Side chains at the interface between a nanobody and a DUF2141 protein

A phenylalanine carried on a loop, with a glycine and an alanine following it, is the landmark of this binding site. The target is a DUF2141 domain-containing protein from Sphingomonadales. Elsewhere in the site, its strands present more phenylalanines, with charged residues in the surrounding loops and helices.

The target sequence is: MAFEHLLPLATSIFLAAAAPGTTLDLPISNARNTKGVFHICVTAAERQFPDCSKDPAAIKRTVAATTRSVRIGGIPAGRYAVTLFHDENNNQRLDTMLGIPREGFGFSRNPAVRFGAPKFRQVEFQLVPGNNSQPIHLQYLL

The binder is a nanobody (VHH), and it starts as: QVQLVESGGGLVQVGGSLRLSCVVSGSDFSGLSLGWYRQAPGKRREMVADIPLGIARNYAGSVKGRFTISRDNAKKTSYLQMNNVKPEDTGVYYCRLVLGGTYWGQGTQVTVSS

Backbone model:
């Protein structure tokens, strides 16, 4: 008397190894207050820079303005720029007075801002496999 | 010297569409704070749309969802796409640059007829 036990086929789910990627840490400093949110964009699209809305591959984050650092994983290695603005009243705008920003903004590598956003080359940085850090210092013109 | 030249104005029927262009010369275009303003007869010049520092899009409440500001860095051109136009959109439309000075174009007339 032999019982044939049909063992169920173990479904081996082969998890594809995640493509080699990067982790980006964005320390945020010089916020004049903690009202509202930060809008953050990580983009490799030099042609469209600084306009994040034109890059469908841009990594976008909205975080509370109490946030002191944002960590973003799984970013393909490559050259990127970061834009940030402090939306103090949470109206999804960079508010202006007579066209001059009234709210804070920042860019990777923290260049001085004079006529407008810096060029991509002035703010681009390399993301390499593993951990990367790019501090963002908010600027307020008004 | 920075110069701004608007074009694309004209007569448009209520509910129609029109695209305004602003060609910029004499400056590095890609990061500039660009805006579109309008002045209706008997009214103050008002902001319609702008892109402060090139990083965020702002619209006046009266045009949000109907107008779109955009730019083409290779052509040094800003566009204002006007859809579903209304009689109150009639006026002279100006493009503007800020930061490092305030520069205006000559204006282009938009007239919305019923």
């Amino acid at each position: 008397m032999a019982f044939e036990h049909l063992l169920p086929l173990a479904t081996s789910i082969f998890l594809a190894a995640a493509a080699p990627g990067t982790t980006l840490d964005l320390p945020i400093s010089n916020a004049r207050n903690t009202k509202g949110v930060f809008h953050i964009c990580v983009t490799a699209a030099e042609r469209q820079f600084p306009d994040c809305s034109k890059d469908p591959a841009a990594i976008k984050r909205t975080v509370a303005a109490t946030t002191r650092s944002v960590r973003i994983g799984g970013i393909p290695a490559g050259r990127y720029a970061v834009t940030l603005f402090h939306d103090e009243n949470n109206n999804q705008r960079l508010d202006t007075m007579l066209g001059i920003p009234r709210e804070g903004f920042g860019f990777s590598r923290n260049p001085a801002v004079r006529f407008g956003a810096p060029k991509f080359r002035q703010v681009e940085f390399q993301l390499v496999p593993g951990n990367n850090s790019q501090p963002i210092h908010l600027q307020y013109l008004l | 010297q920075v110069q701004l030249v608007e074009s694309g104005g004209g007569l448009v029927q209520v509910g129609g569409s029109l695209r305004l262009s602003c060609v910029v010369s004499g400056s590095d275009f890609s990061g500039l704070s660009l805006g579109w303003y309008r002045q209706a007869p008997g009214k103050r010049r008002e902001m319609v749309a702008d892109i402060p520092l090139g990083i965020a899009r702002n619209y006046a409440g009266s045009v949000k969802g109907r107008f779109t500001i955009s730019r083409d860095n290779a052509k040094k051109t800003s566009y204002l796409q006007m859809n579903n136009v209304k009689p109150e959109d009639t006026g002279v439309y100006y493009c503007r640059l800020v930061l490092g000075g305030t520069y205006w174009g000559q204006g282009t007339q938009v007239t919305v007829s019923s």

Residues are numbered sequentially along each chain, not by an antibody scheme. Every structure and outcome described here comes from computational prediction, and none is measured.

In the starting model, the landmark is target F115, met by binder L32 from CDR1 and L99 from CDR3. In CDR2, binder I55 lies among target P50, T83, F85, L94 and F107. Salt bridges join binder D28 to target K119 and binder R57 to target D51. Each variant makes one replacement in the best design so far, the incumbent, and is compared with it.

1. What comes of G to S at position 31, in CDR1? Predicted affinity increases greatly, and this variant becomes the incumbent. Glycine and serine both make a main-chain hydrogen bond with the backbone of target A117, while the neighbouring binder L32 gains a contact with target G116. That small change hardly explains so large an effect. Glycine is unusually flexible, so one inference is that serine steadies CDR1 in a shape that suits the target loop.

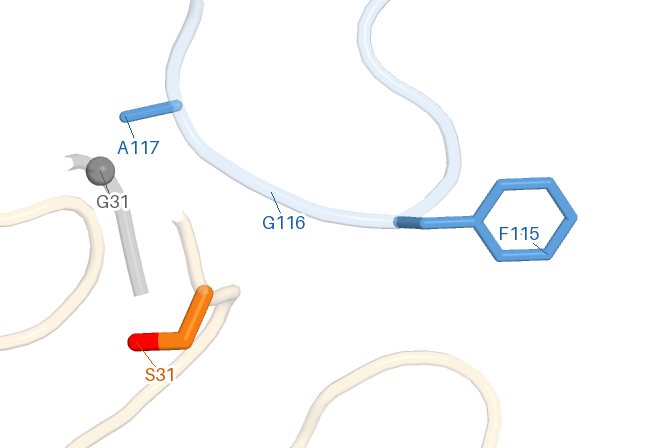
G to S at position 31 near target F115, G116 and A117, with the old binder laid onto the new pose, the old residue gray, the new side chain orange and target residues blue. These views use one predicted model apiece and draw its polar contacts as dashes; the text counts only contacts that most of the models share.

2. How does S to L at position 31 compare? Predicted affinity is essentially unchanged, so serine stays. Leucine keeps the backbone hydrogen bond with target A117 and finds no further partner. The position apparently has room for a larger aliphatic side chain, but its contact runs through the main chain, and the added carbons earn nothing.

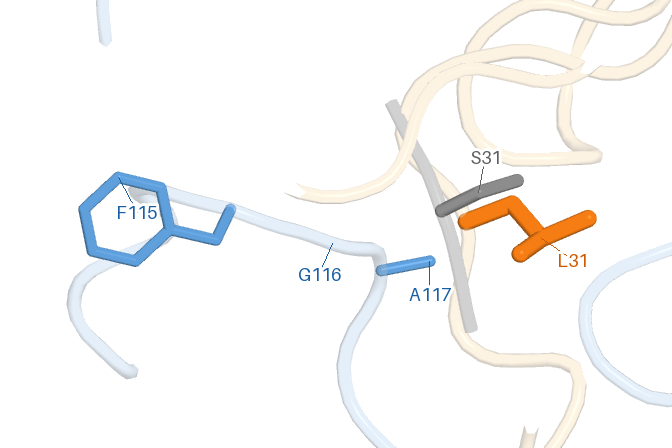
S to L at position 31, beside target F115, G116 and A117.

3. In CDR2, what does N to H at position 58 do? The modelled interaction gets weaker, and asparagine is kept. Both residues rest against target R93 and hydrogen-bond to the backbone of target L94. Histidine also leans on L94, and binder L32 and L53 pick up contacts. However, binder A56 loses touch with target L94, and the backbone of binder Y59 loses its hydrogen bond to target R93. The ring may be making room for itself at its neighbours' expense.

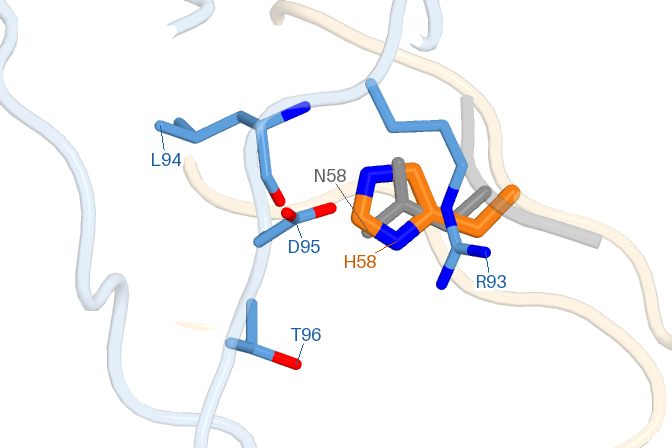
N to H at position 58, with target R93, L94, D95 and T96.

4. What about L to Y at position 99, in CDR3? This variant is predicted to bind more tightly and takes over as the incumbent. Tyrosine lies against target F115, as leucine does, and may fit that ring better. There are changes farther off too: binder D28 settles against target K119 and hydrogen-bonds to it through its own backbone, while binder R96 loses a hydrogen bond to the backbone of target L98. The benefit may therefore be partly indirect.

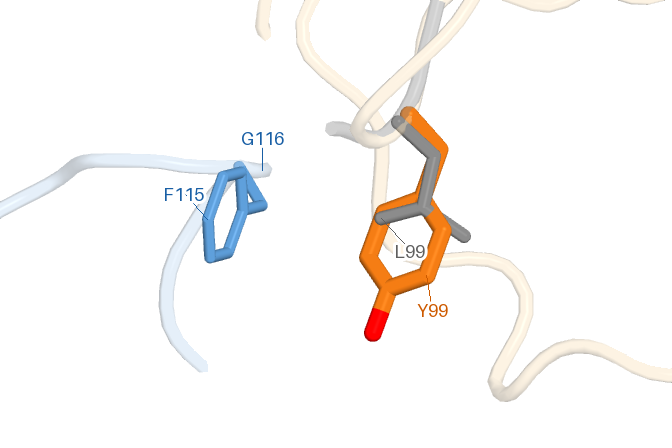
L to Y at position 99, next to target F115 and G116.

5. Does P to I at position 52, in CDR2, make a difference? The variant ranks about level with the incumbent, which keeps its proline. Proline touches target L94 and T96, and isoleucine reaches these and target P101 as well. Elsewhere, binder L32 and R96 gain contacts while binder V98 parts from target G99. Another nonpolar side chain can seemingly do proline's job without its ring.

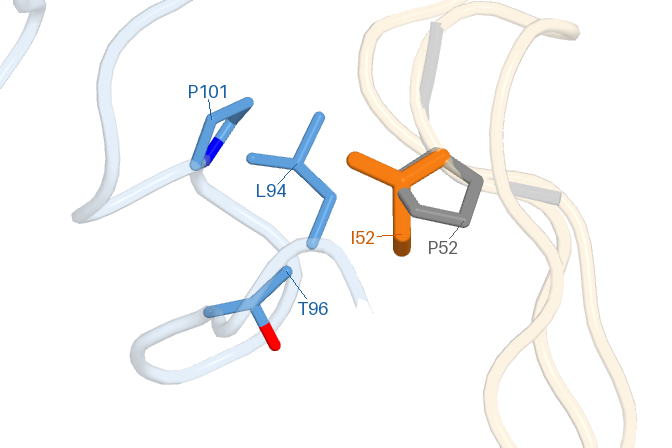
P to I at position 52, among target L94, T96 and P101.

6. Further along CDR2, what follows from A to M at position 56? The modelled interface deteriorates sharply, so alanine remains. Its methyl group sits against target F85 and L94, whereas methionine meets target F85 and R93. Next door, binder I55 loses contact with target T83 and L94, and the backbone of binder R71 loses a hydrogen bond to target K54. Although methionine is hydrophobic, it is probably too long for this space and unseats its neighbour.

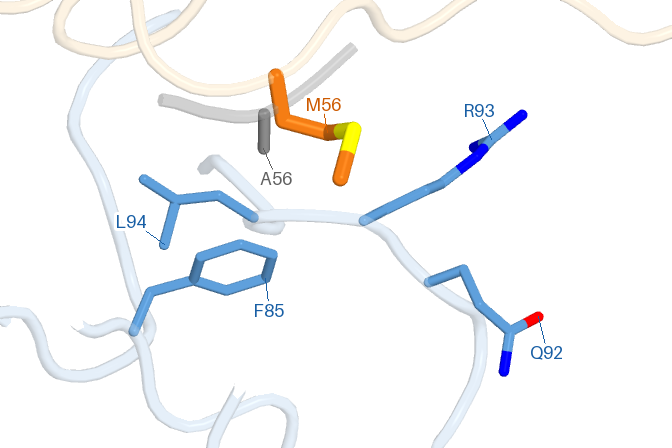
A to M at position 56, with target F85, Q92, R93 and L94.

7. How does the binder fare with S to R at position 33, in CDR1? It ranks far lower, and the replacement is dropped. Serine lies close against target G99, but with arginine the prediction gives no reliable arrangement, so there are no new contacts to interpret. A glycine in the target allows a close approach, and a long, charged side chain may not fit there.

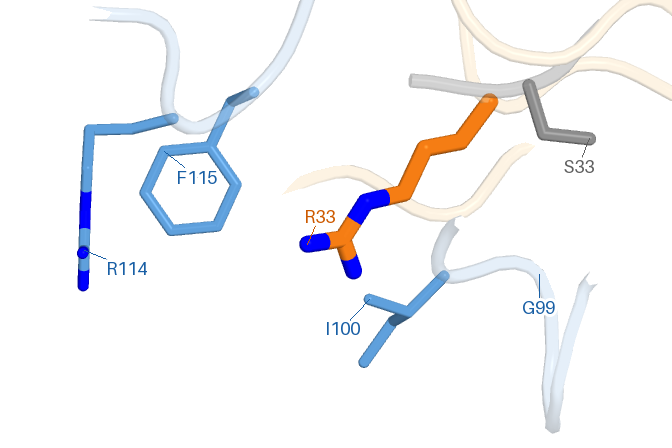
S to R at position 33, with target G99, I100, R114 and F115.

8. What is the effect of S to H at position 31? Predicted affinity decreases steeply, and serine holds its place. The backbone hydrogen bond with target A117 survives, but binder D28 loses its packing and backbone hydrogen bond with target K119, and binder R71 loses its bond to target K54. Binder R96 does regain its hold on target L98. Since leucine is tolerated at position 31, bulk alone is an unlikely cause, and the rigid, polar ring may be what disturbs the loop.

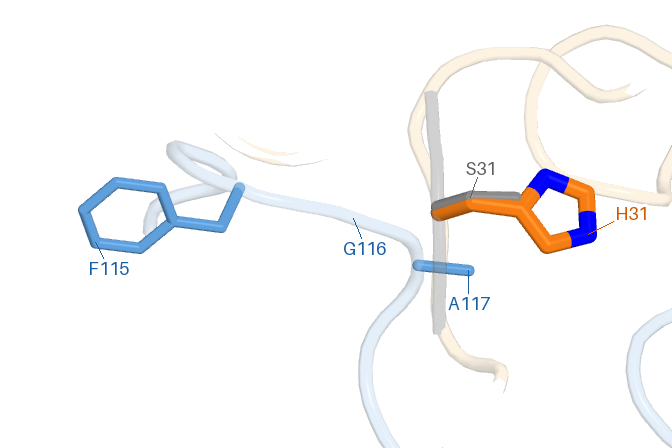
S to H at position 31, beside target F115, G116 and A117.

9. In CDR3, where does G to F at position 100 lead? The variant is predicted to bind more weakly and is set aside. Glycine only grazes target F115, whereas phenylalanine makes full contact with it, and binder R96 recovers its hydrogen bond to target L98. These gains do not explain the result. Perhaps CDR3 needs a backbone shape that glycine adopts most easily.

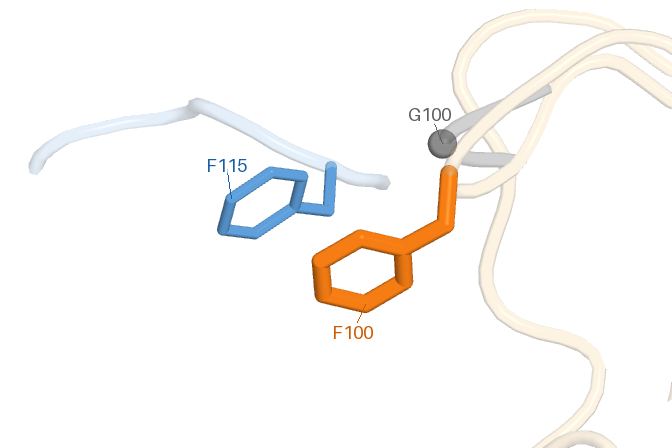
G to F at position 100, near target F115.

10. What happens with P to T at position 52? The modelled interaction gets much weaker, so proline stays. Threonine keeps the contacts with target L94 and T96 and adds target P101, just as isoleucine does, so its partners cannot account for the difference. Both replacements branch at the beta carbon, but threonine carries a hydroxyl. A reasonable inference is that a polar group is costly to bury in these largely nonpolar surroundings.

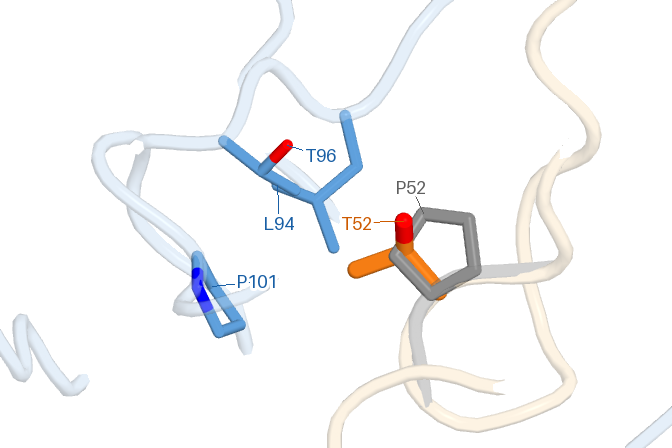
P to T at position 52, among target L94, T96 and P101.

11. And an exchange of isomers, I to L at position 55 in CDR2? Predicted affinity holds roughly steady, and isoleucine is retained. Leucine still nestles among target T83, F85, L94 and F107 but gives up target P50. Meanwhile binder A56 reaches target R93, and binder N73 engages target Q48. This hydrophobic patch appears to accept either branching pattern in a side chain of this size.

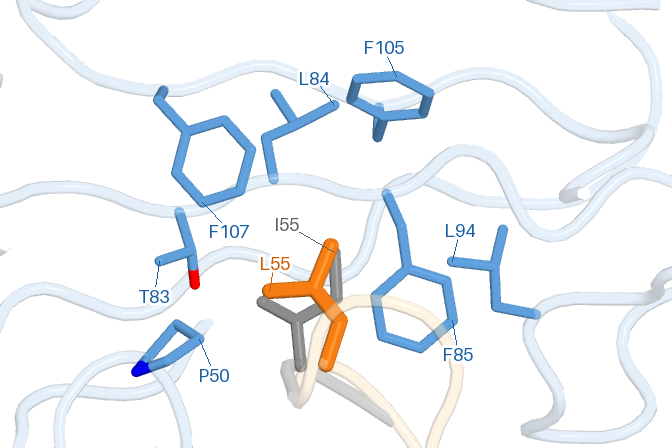
I to L at position 55, with target P50, T83, F85, L94 and F107 among the residues drawn.

12. One residue earlier, what does G to M at position 54 bring? The variant is predicted to bind far more weakly, and glycine remains. Glycine makes a main-chain hydrogen bond with the backbone of target D51. Methionine loses it and touches target P50 instead, and binder D28 loses its backbone bond to target K119. A side chain here probably keeps the two backbones from meeting.

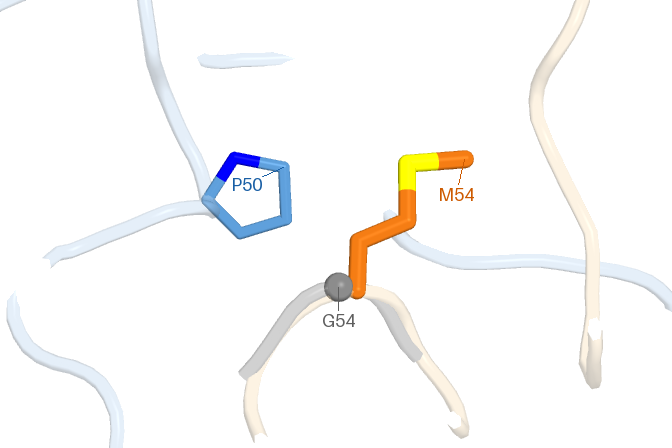
G to M at position 54, next to target P50.

13. How does R to H at position 96, in CDR3, turn out? The modelled interface deteriorates, leaving the incumbent in place. Arginine only brushes target L98 and G99 in the incumbent, while histidine sits more fully against L98, so the contacts offer no explanation. Arginine may contribute through its charge or by supporting the binder's own loop.

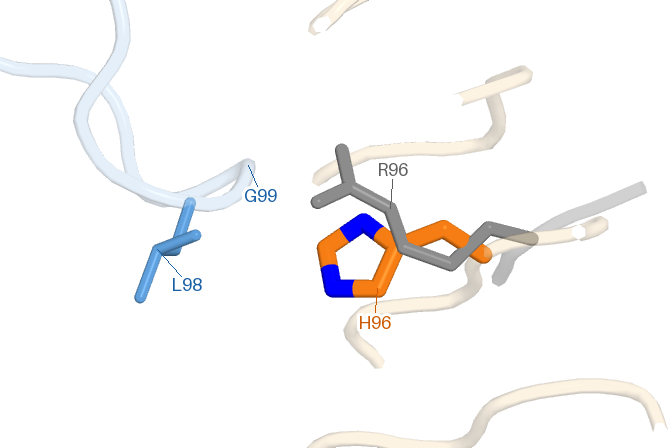
R to H at position 96, near target L98 and G99.

14. What should we expect from S to K at position 33? This variant ranks far below the incumbent and is discarded. Serine's contact with target G99 gives way to a complex too uncertain to read. Lysine and arginine are both long and positively charged, so their similar outcomes cannot tell us whether size or charge is responsible.

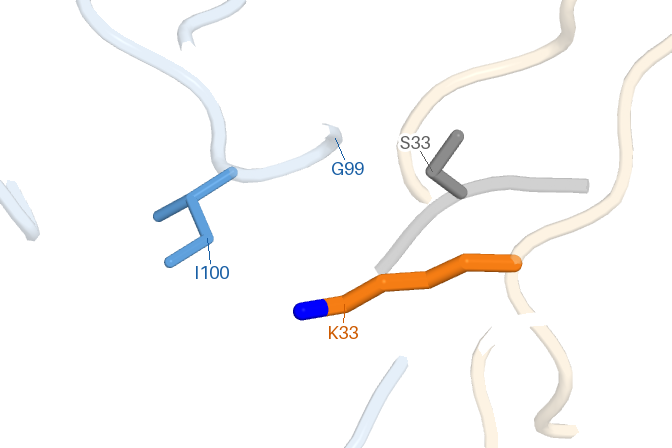
S to K at position 33, with target G99 and I100.

15. Does Y to M at position 99 change the picture? The modelled interaction is about as strong as before, and tyrosine is carried forward. Methionine makes only glancing contact with target F115, where tyrosine lies against it, and binder V98 loses contact with target G99. This cautions against crediting tyrosine's advantage over leucine to aromatic stacking. Reach or shape may matter, but the contacts leave the question open.

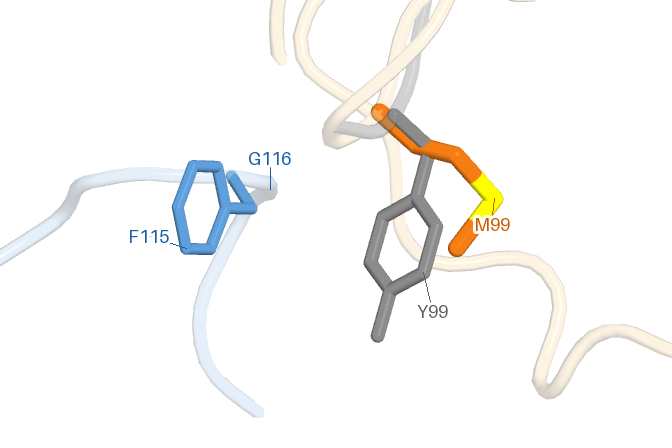
Y to M at position 99, next to target F115 and G116.

16. What results from G to E at position 54? Predicted affinity decreases, and glycine is kept. Glutamate touches target P50 and A117 but forfeits the backbone hydrogen bond with target D51. In CDR1, binder D28 loses its packing and backbone bond with target K119, and binder L32 parts from target G116. The penalty is smaller than with methionine, yet two unlike side chains break the same bond, which suggests that having a side chain here is itself the difficulty.

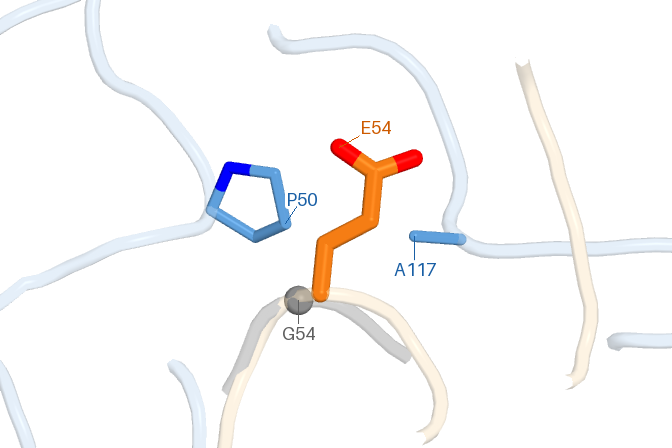
G to E at position 54, with target P50 and A117.

The best design overall is variant 4, which combines G to S at position 31 with L to Y at position 99. It ranks far higher than the starting design, and its interface is predicted with confidence.

Its sequence is: QVQLVESGGGLVQVGGSLRLSCVVSGSDFSSLSLGWYRQAPGKRREMVADIPLGIARNYAGSVKGRFTISRDNAKKTSYLQMNNVKPEDTGVYYCRLVYGGTYWGQGTQVTVSS

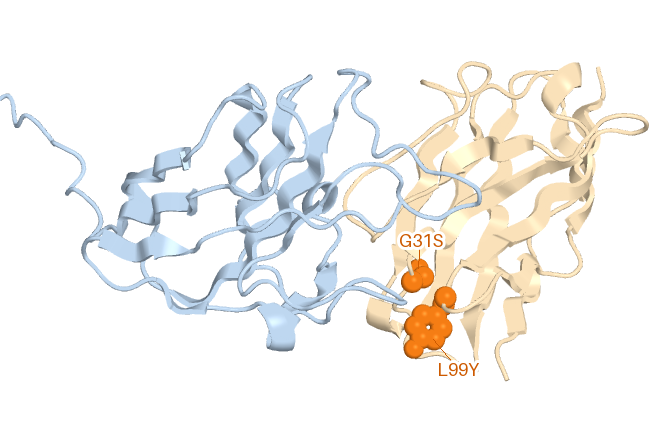
The whole final complex, with the target pale blue, the binder pale orange and the side chains that differ from the start as orange spheres.

So what does this target want from a binder? Around target F85, L94 and F107, the predictions favor a closely fitted, hydrophobic CDR2: proline or isoleucine at binder position 52, isoleucine or leucine at 55, and a small alanine at 56. They also favor glycine at 54, whose backbone pairs with that of target D51, and asparagine over histidine at 58. Binder L53 against target P101 and F105, and the salt bridge from binder R57 to target D51, are part of the modelled interface too, though no variant tests them.

Around target F115, the predictions favor serine or leucine at binder position 31, where the main chain bonds to target A117, and tyrosine or methionine at 99, with binder L32 also lying against the target's ring. They prefer serine at 33, arginine at 96 and glycine at 100 to the alternatives tried.

The replacements to avoid, by these predictions, are long positive side chains at 33, histidine at 31, threonine at 52, and added bulk at 54, 56 or 100. Several lower-ranking variants gain contacts, so a new contact is a poor guide on its own. The models favor keeping small residues where the chains come close and preserving the backbone hydrogen bonds of CDR1 and CDR2.